# Tuning a minibinder against Cas2

The target is CRISPR-associated endoribonuclease Cas2, from Epsilonproteobacteria.

Target sequence: MKLHDYIICYDISDKKRLVKISKLLEKTAARIQYSIYFYPKVAKECIDDLVEKLNKLINQEEDDIRIYKIDIKNSIHLKSGIDLQNPFVI

Starting binder: PNVYNMSDKERISYMRDVLNSMIKRGLEGSENYKDLLSIYEEYLKASSQTKRAYMVSFVRLLELVQQ

The predicted pose of the binder on its target:
Amino acid sequence: MKLHDYIICYDISDKKRLVKISKLLEKTAARIQYSIYFYPKVAKECIDDLVEKLNKLINQEEDDIRIYKIDIKNSIHLKSGIDLQNPFVI
Amino acid sequence: PNVYNMSDKERISYMRDVLNSMIKRGLEGSENYKDLLSIYEEYLKASSQTKRAYMVSFVRLLELVQQ
């Protein structure tokens, strides 16, 4: 079965819709930044189902949801902060 | 299973039991076994922040292949 890794980025105007959308995403994905979820190893049926559910929740005039297929192996993650008291901890 | 309430050790045990059961059933060469194994291996490497998402993906794929 063909599996893909996704990130889900959103900007939702309404507080009540935001709560509903974040609750939906918490069931299946991991929050990695304030408005970004990571949804790894996902079959087409699963991503299509999520898109259908999100479409029922958004306001098409006010809300912005973007879903990107990513190549996690070739992606870069920079960690912030250096512990100056313990230089061997990253 | 309730992925939120499972510890790391419980998740690993669950995924290994599924994979071992598939081996005993002669499914080790199947595409479904390879896909589930790949998710398990990614789970082991994942940060604590993302481990749950891989566990959810394992369970959802297992549900799809059992239909």

Every structure and binding outcome here is a computed prediction, untested by experiment.

## 1. What do R60P and L61A do together?

The starting binder is our first working design. On its third helix, R60 rests against target T28 and C46, and L61 against target M1.

Prediction: The pair is predicted to destabilize the complex and is dropped. P60 keeps only the C46 contact, while A61 still meets M1. Binder E31 also loses its hydrogen bond to M1. Proline may strain the helix, though the two swaps are not tested separately.

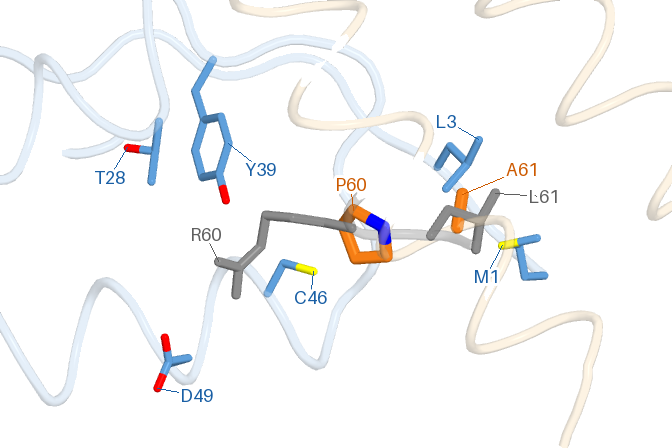
R60P and L61A near target M1, T28 and C46, with old side chains in gray, new ones in orange and target residues in blue. Only one of the repeated predictions is pictured each time, with dashes for its possible hydrogen bonds; the discussion ignores those that don't recur across predictions.

## 2. How does the binder respond to D35Y, A53Y and S57Q?

Binder D35 hydrogen-bonds to the backbone of target M1 and touches L3. A53 sits against target A29 and P40, while S57 bonds to the P40 backbone and touches K41.

Prediction: This mutant is predicted to destabilize the complex severely and is discarded. It has no reliable modelled position on the target. All three side chains grow, so crowding is plausible.

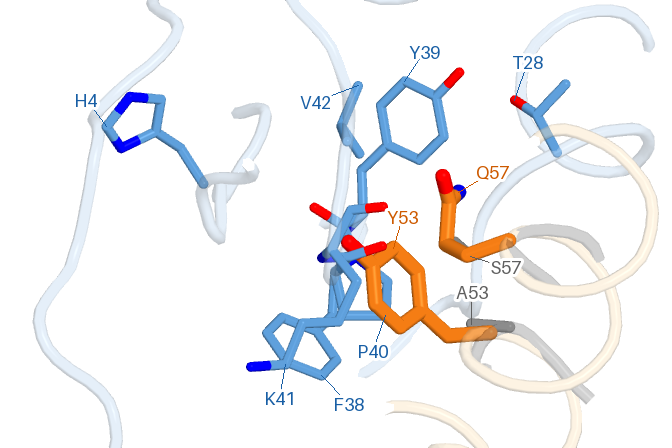
A53Y and S57Q laid onto the earlier design's pose, near target F38, P40 and K41.

## 3. What about R52K, V56I and S57K?

Binder R52 holds target E26 through a salt bridge and a backbone hydrogen bond. V56 leans on target T28, and S57 on target P40 and K41.

Prediction: Strong destabilization is expected, so the working design stands. The binder can no longer be placed with confidence. Lysine may fail to reproduce arginine's hydrogen bonds at 52, or be too long at 57.

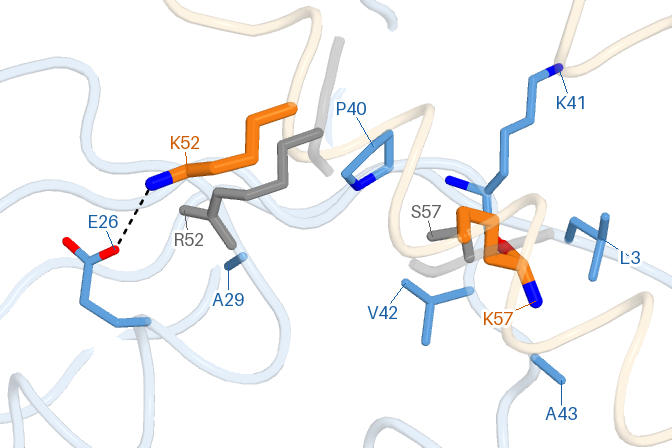
S57K and R52K beside target E26, P40 and K41.

## 4. What does Q49H do alone?

Early in helix 3, binder Q49 hydrogen-bonds to the backbone of target R31 and I32.

Prediction: The swap is predicted to leave stability about the same and is not kept. H49 gives up those bonds and only grazes target A30, which suggests they contribute little.

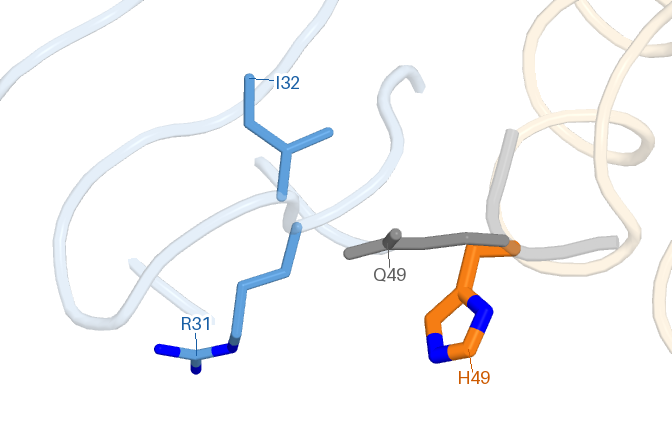
Q49H next to target R31 and I32.

## 5. What changes with Y4F?

Y4, in a binder loop, hydrogen-bonds to the backbone of target E26.

Prediction: Modelled stability hardly moves, and the working design stays. Phenylalanine lacks tyrosine's hydroxyl and lies against target K27 instead, perhaps trading one modest contact for another.

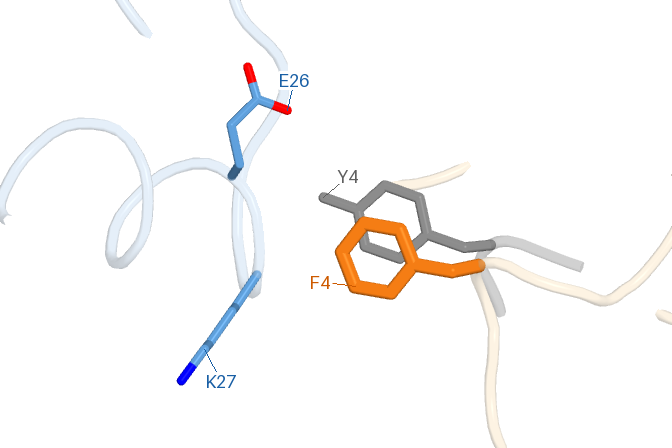
Y4F beside target E26 and K27.

## 6. How do Q49I, T50V and Y54A fare?

Binder Q49 bonds to the target backbone at R31 and I32, and T50 touches target F38. Y54 spans target F38, P40 and K41.

Prediction: The trio is predicted to destabilize the complex and is set aside. I49 finds target I82 and V50 stays on F38, but A54 merely brushes P40. Losing the broad aromatic surface is a likely cost. Binder R60 also ends up near the like-charged target K53.

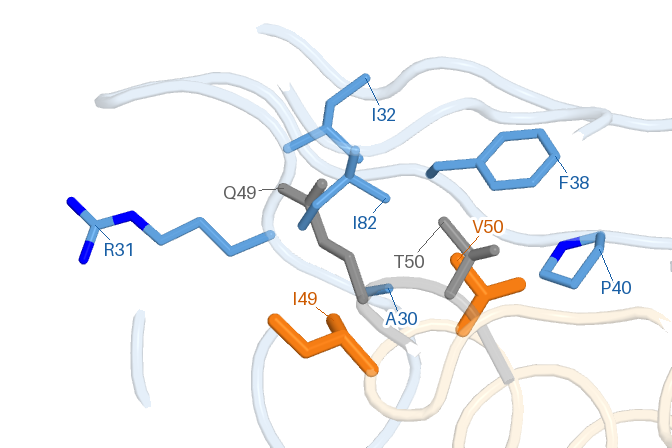
T50V and Q49I among target R31, I32, F38 and I82.

## 7. What follows from Q49N and S57E?

Both original residues hydrogen-bond to the target backbone, Q49 at R31 and I32, and S57 at P40.

Prediction: These swaps are expected to destabilize the complex greatly, and neither is kept. No trustworthy bound arrangement emerges. Since position 49 tolerates histidine, suspicion falls on the larger, charged glutamate at 57.

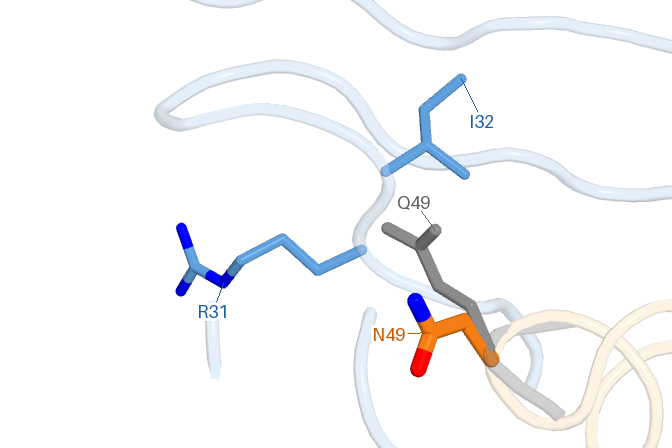
Q49N overlaid on the earlier design's pose, by target R31 and I32.

## 8. What is the effect of Y54G with R60E?

Binder Y54 covers target F38, P40 and K41, while R60 lies along target T28 and C46.

Prediction: A large loss of stability is predicted, and the mutant is dropped. Its placement is too uncertain to read contacts from. Glycine removes the ring and tends to loosen helices, while glutamate reverses a charge, and either could matter.

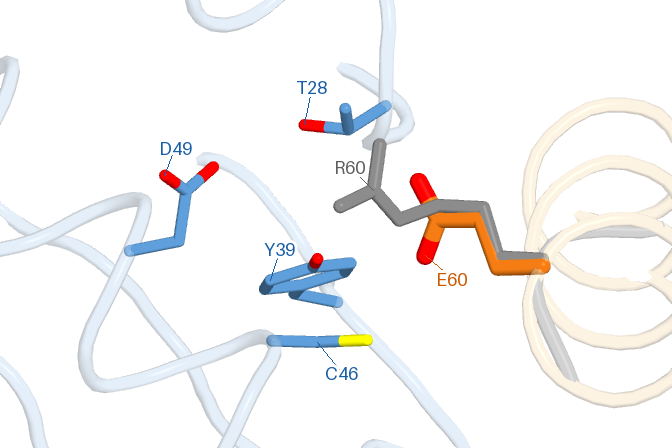
R60E superimposed on the earlier design's pose, near target T28, C46 and D49.

## 9. Where do I12A, R52K and S57K lead?

I12, in binder helix 1, has no lasting target contact. R52 pairs with target E26, and S57 meets target P40 and K41.

Prediction: The combination is predicted to destabilize the complex sharply and is rejected. Like mutant 3, it yields no dependable pose, which points toward one or both of their shared lysines.

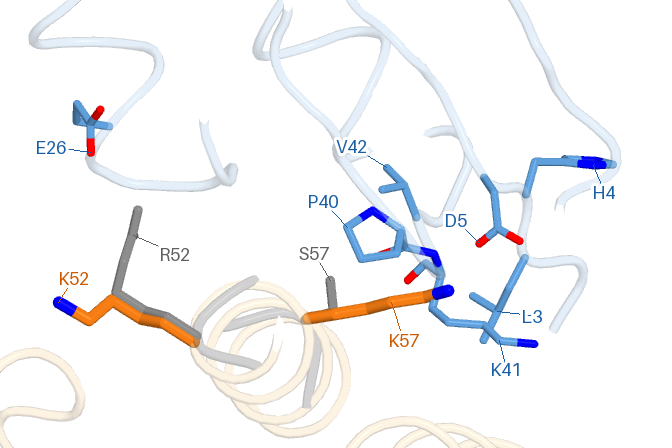
S57K and R52K laid onto the earlier design's pose, with target E26, P40 and K41.

## 10. What happens with A53K?

The methyl group of binder A53 nestles against target A29 and P40.

Prediction: This one swap is predicted to destabilize the complex severely, so alanine stays. The model finds no convincing way to seat the binder. Position 53 probably lies too close to the target for a long, charged side chain.

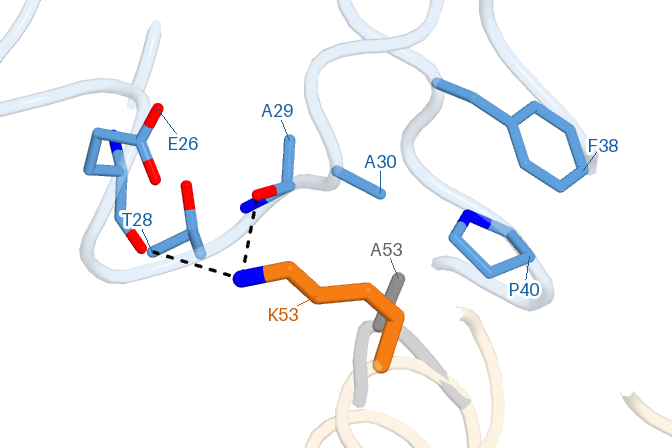
A53K near target A29, F38 and P40.

## 11. What does S38D do?

On binder helix 2, S38 only just reaches target K41.

Prediction: The swap is predicted to stabilize the complex and joins the working design. D38 forms a salt bridge with K41. That charge pairing likely explains the gain, which comes even though binder I39 loses touch with target L3.

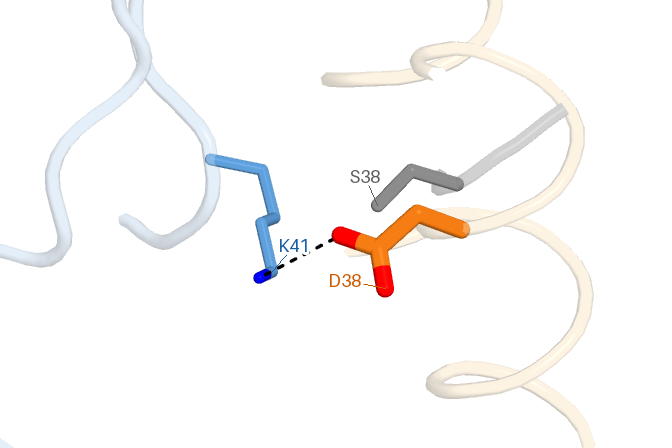
S38D beside target K41.

## 12. How do L44H and Y54V play out?

Binder L44 makes no steady contact with the target, whereas Y54 lies across target F38, P40 and K41.

Prediction: The complex is predicted to be less stable, and neither swap carries forward. H44 remains off the interface, and V54 reaches only P40. Binder D35 and Q49 each lose a hydrogen bond to the target backbone. Valine seems a poor substitute for the wide ring.

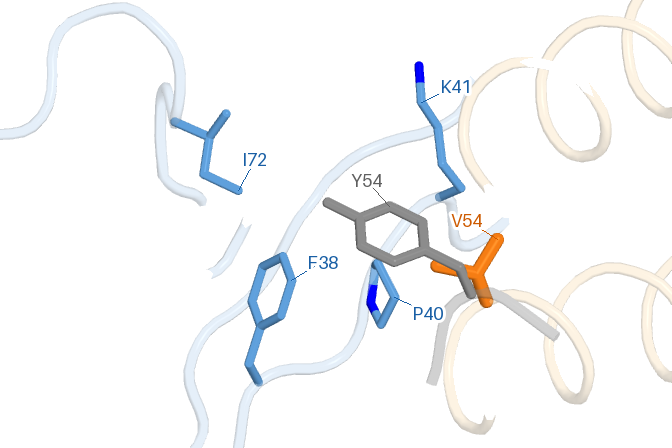
Y54V with target F38, P40 and K41.

## 13. What comes of T50I and L61A?

Binder T50 touches target F38, and L61 touches target M1.

Prediction: Together they are predicted to stabilize the complex, and both enter the working design. Each keeps its partner, and binder I39 regains target L3. Nonpolar isoleucine may suit the F38 ring better than threonine does, but neither swap is isolated. L61A also appears in mutant 1, making proline the likelier problem there.

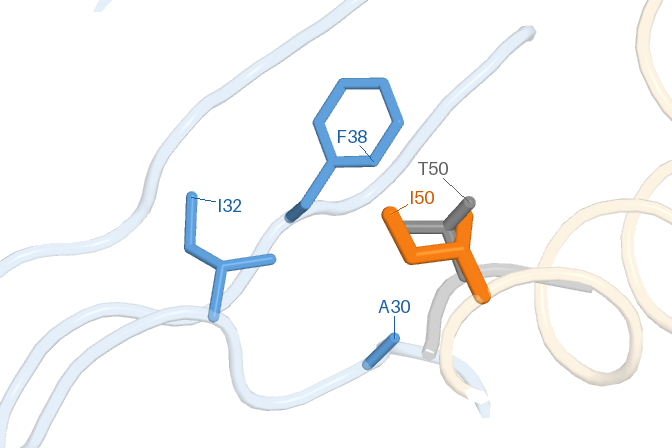
T50I near target A30, I32 and F38.

## 14. What difference does S47P make?

Binder S47 sits in the loop before helix 3, without a regular target partner.

Prediction: Stability is expected to be essentially unchanged, and serine stays. P47 makes no steady contact either, and the loop apparently accommodates its rigidity.

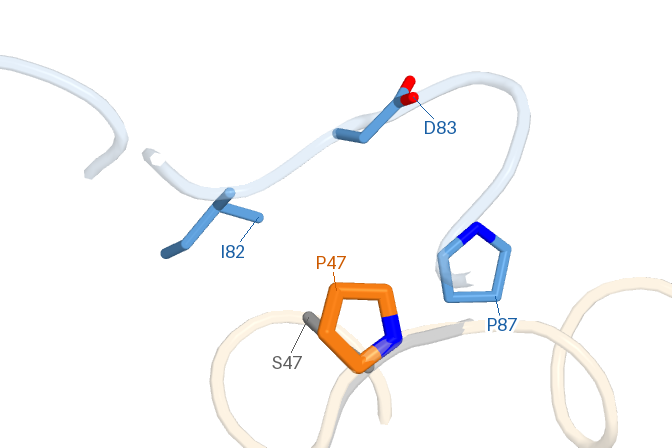
S47P with target I82, D83 and P87.

## 15. What about D38Y and A61G?

Binder D38 forms the salt bridge to target K41, and A61 rests on target M1.

Prediction: The pair is predicted to destabilize the complex greatly and is discarded. Y38 contacts K41 and hydrogen-bonds to it, but offers no negative charge. G61 scarcely reaches M1. Both the lost charge pair and a more flexible helix could contribute.

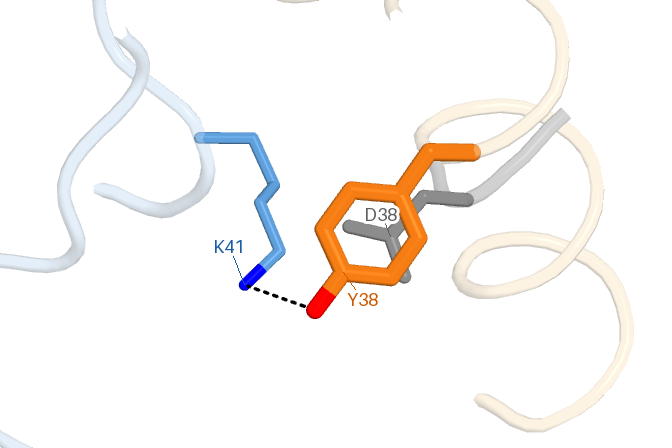
D38Y beside target K41.

## 16. How do Y4F, Q49H and R60Q behave together?

In the current working design, Y4 has no steady target contact, Q49 skims target A30, and R60 lies against target C46.

Prediction: This mutant is predicted to stabilize the complex and becomes the working design. F4 settles on target K27, and H49 lightly touches target A30 and R31. Q60 keeps C46 and adds a hydrogen bond to target Y39. That bond is a plausible contributor, since the other swaps were neutral alone, but those tests used an earlier design.

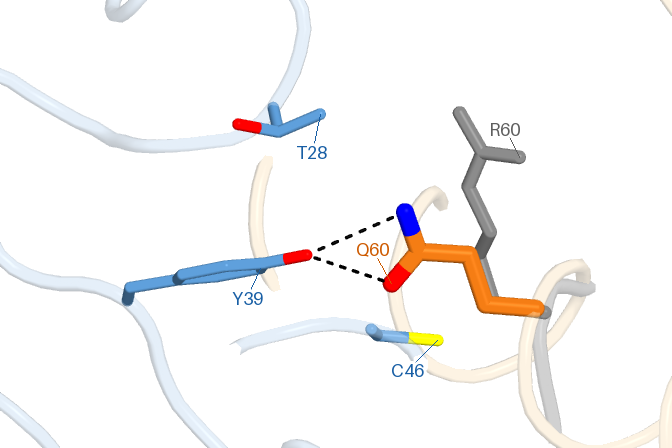
R60Q among target T28, Y39 and C46.

## 17. What results from E42F, K45R and S57N?

On binder helix 2, E42 grazes target K41 and K45 has no lasting partner. S57 bonds to the backbone of target P40 and touches K41.

Prediction: A steep drop in stability is predicted, so none is kept. F42 lies against K41, R45 stays free, and N57 retains the P40 bond while contacting target Y39. These contacts do not readily explain the loss, although every mutant replacing S57 has fared badly.

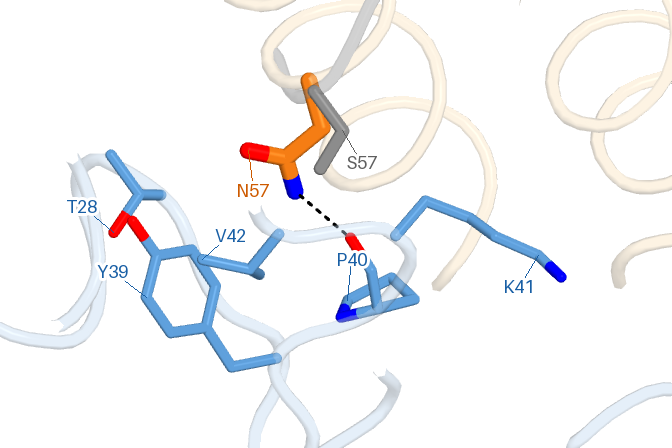
S57N near target Y39, P40 and K41.

## 18. What do D38W, S48F and Q60I bring?

Binder D38 pairs with target K41, and S48 has no steady contact. Q60 bonds to target Y39 and touches C46.

Prediction: The set is predicted to destabilize the complex strongly and is dropped. W38 leans on target L3 and K41, F48 finds no partner, and I60 only brushes target T28 and C46. The added nonpolar bulk apparently cannot replace the salt bridge and hydrogen bond.

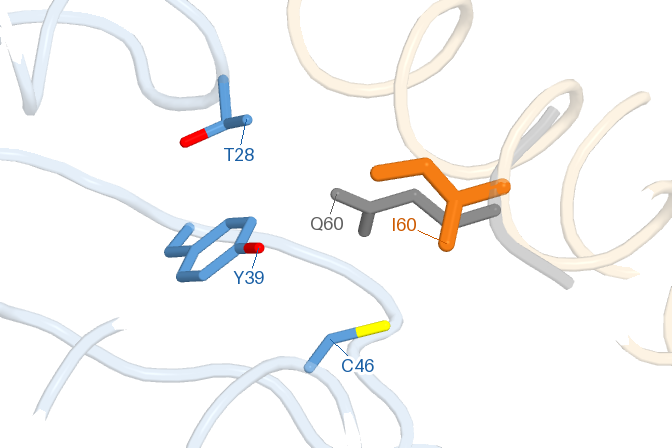
Q60I with target T28, Y39 and C46.

## 19. How do K45W and Y54M turn out?

Binder K45 has no regular target contact, while Y54 covers target F38, P40 and K41.

Prediction: Major destabilization is expected, and the working design stands. W45 reaches target N86 and F88, but M54 holds only P40. As with the other replacements for Y54, losing the ring is a likely cause, though not an isolated one.

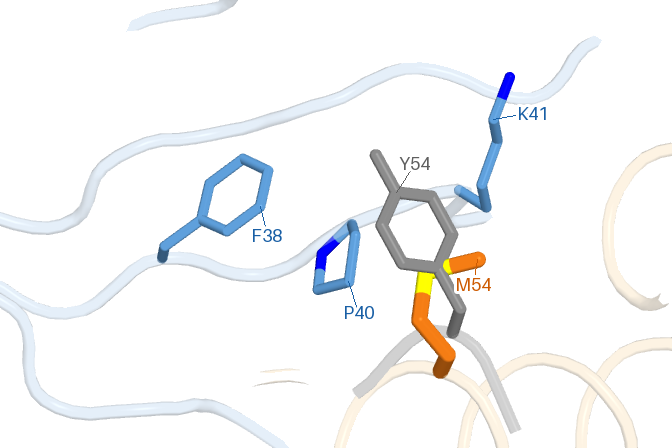
Y54M beside target F38, P40 and K41.

## What this target wants from a binder

The best design is mutant 16, which carries Y4F, S38D, Q49H, T50I, R60Q and L61A. Its interface is modelled with confidence, and its complex is predicted to be far more stable than the starting one.

Final binder: PNVFNMSDKERISYMRDVLNSMIKRGLEGSENYKDLLDIYEEYLKASSHIKRAYMVSFVQALELVQQ

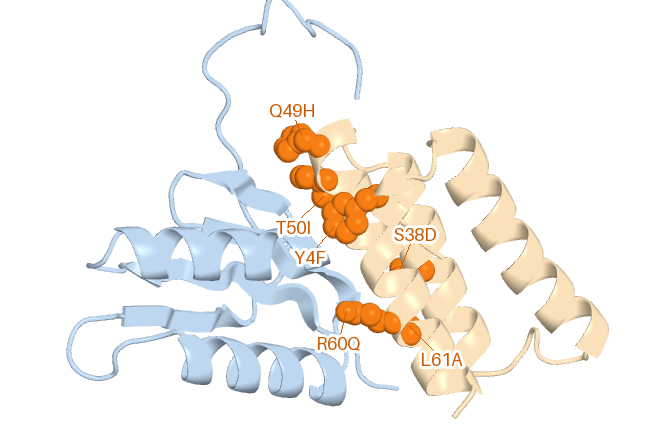
The whole final complex, with the target in pale blue, the binder in pale orange and side chains that differ from the start as orange spheres.

The predictions favor an interface built on binder helix 3, with small residues at 53 and 57 and a broad aromatic at 54. A53 fits against target A29 and P40, S57 bonds to the P40 backbone, and Y54 covers target F38, P40 and K41. Of these three positions, only 53 is tested alone. Nonpolar side chains extend the contact: I50 on target F38, V56 on target T28, A61 and L64 on target M1, and, from helix 2, I39 on target L3 and K41.

Around that patch, the predictions favor matched polar partners. The clearest is a negative charge at binder 38, facing target K41. Binder R52 pairs with target E26, Q60 hydrogen-bonds to target Y39, and D35 bonds to the backbone of target M1. Binder positions 4, 47 and 49 appear more forgiving.

The modelled outcomes argue against enlarging binder A53 or S57, removing the Y54 ring, trading the charge of D38 for aromatic bulk, or placing proline or glycine within helix 3.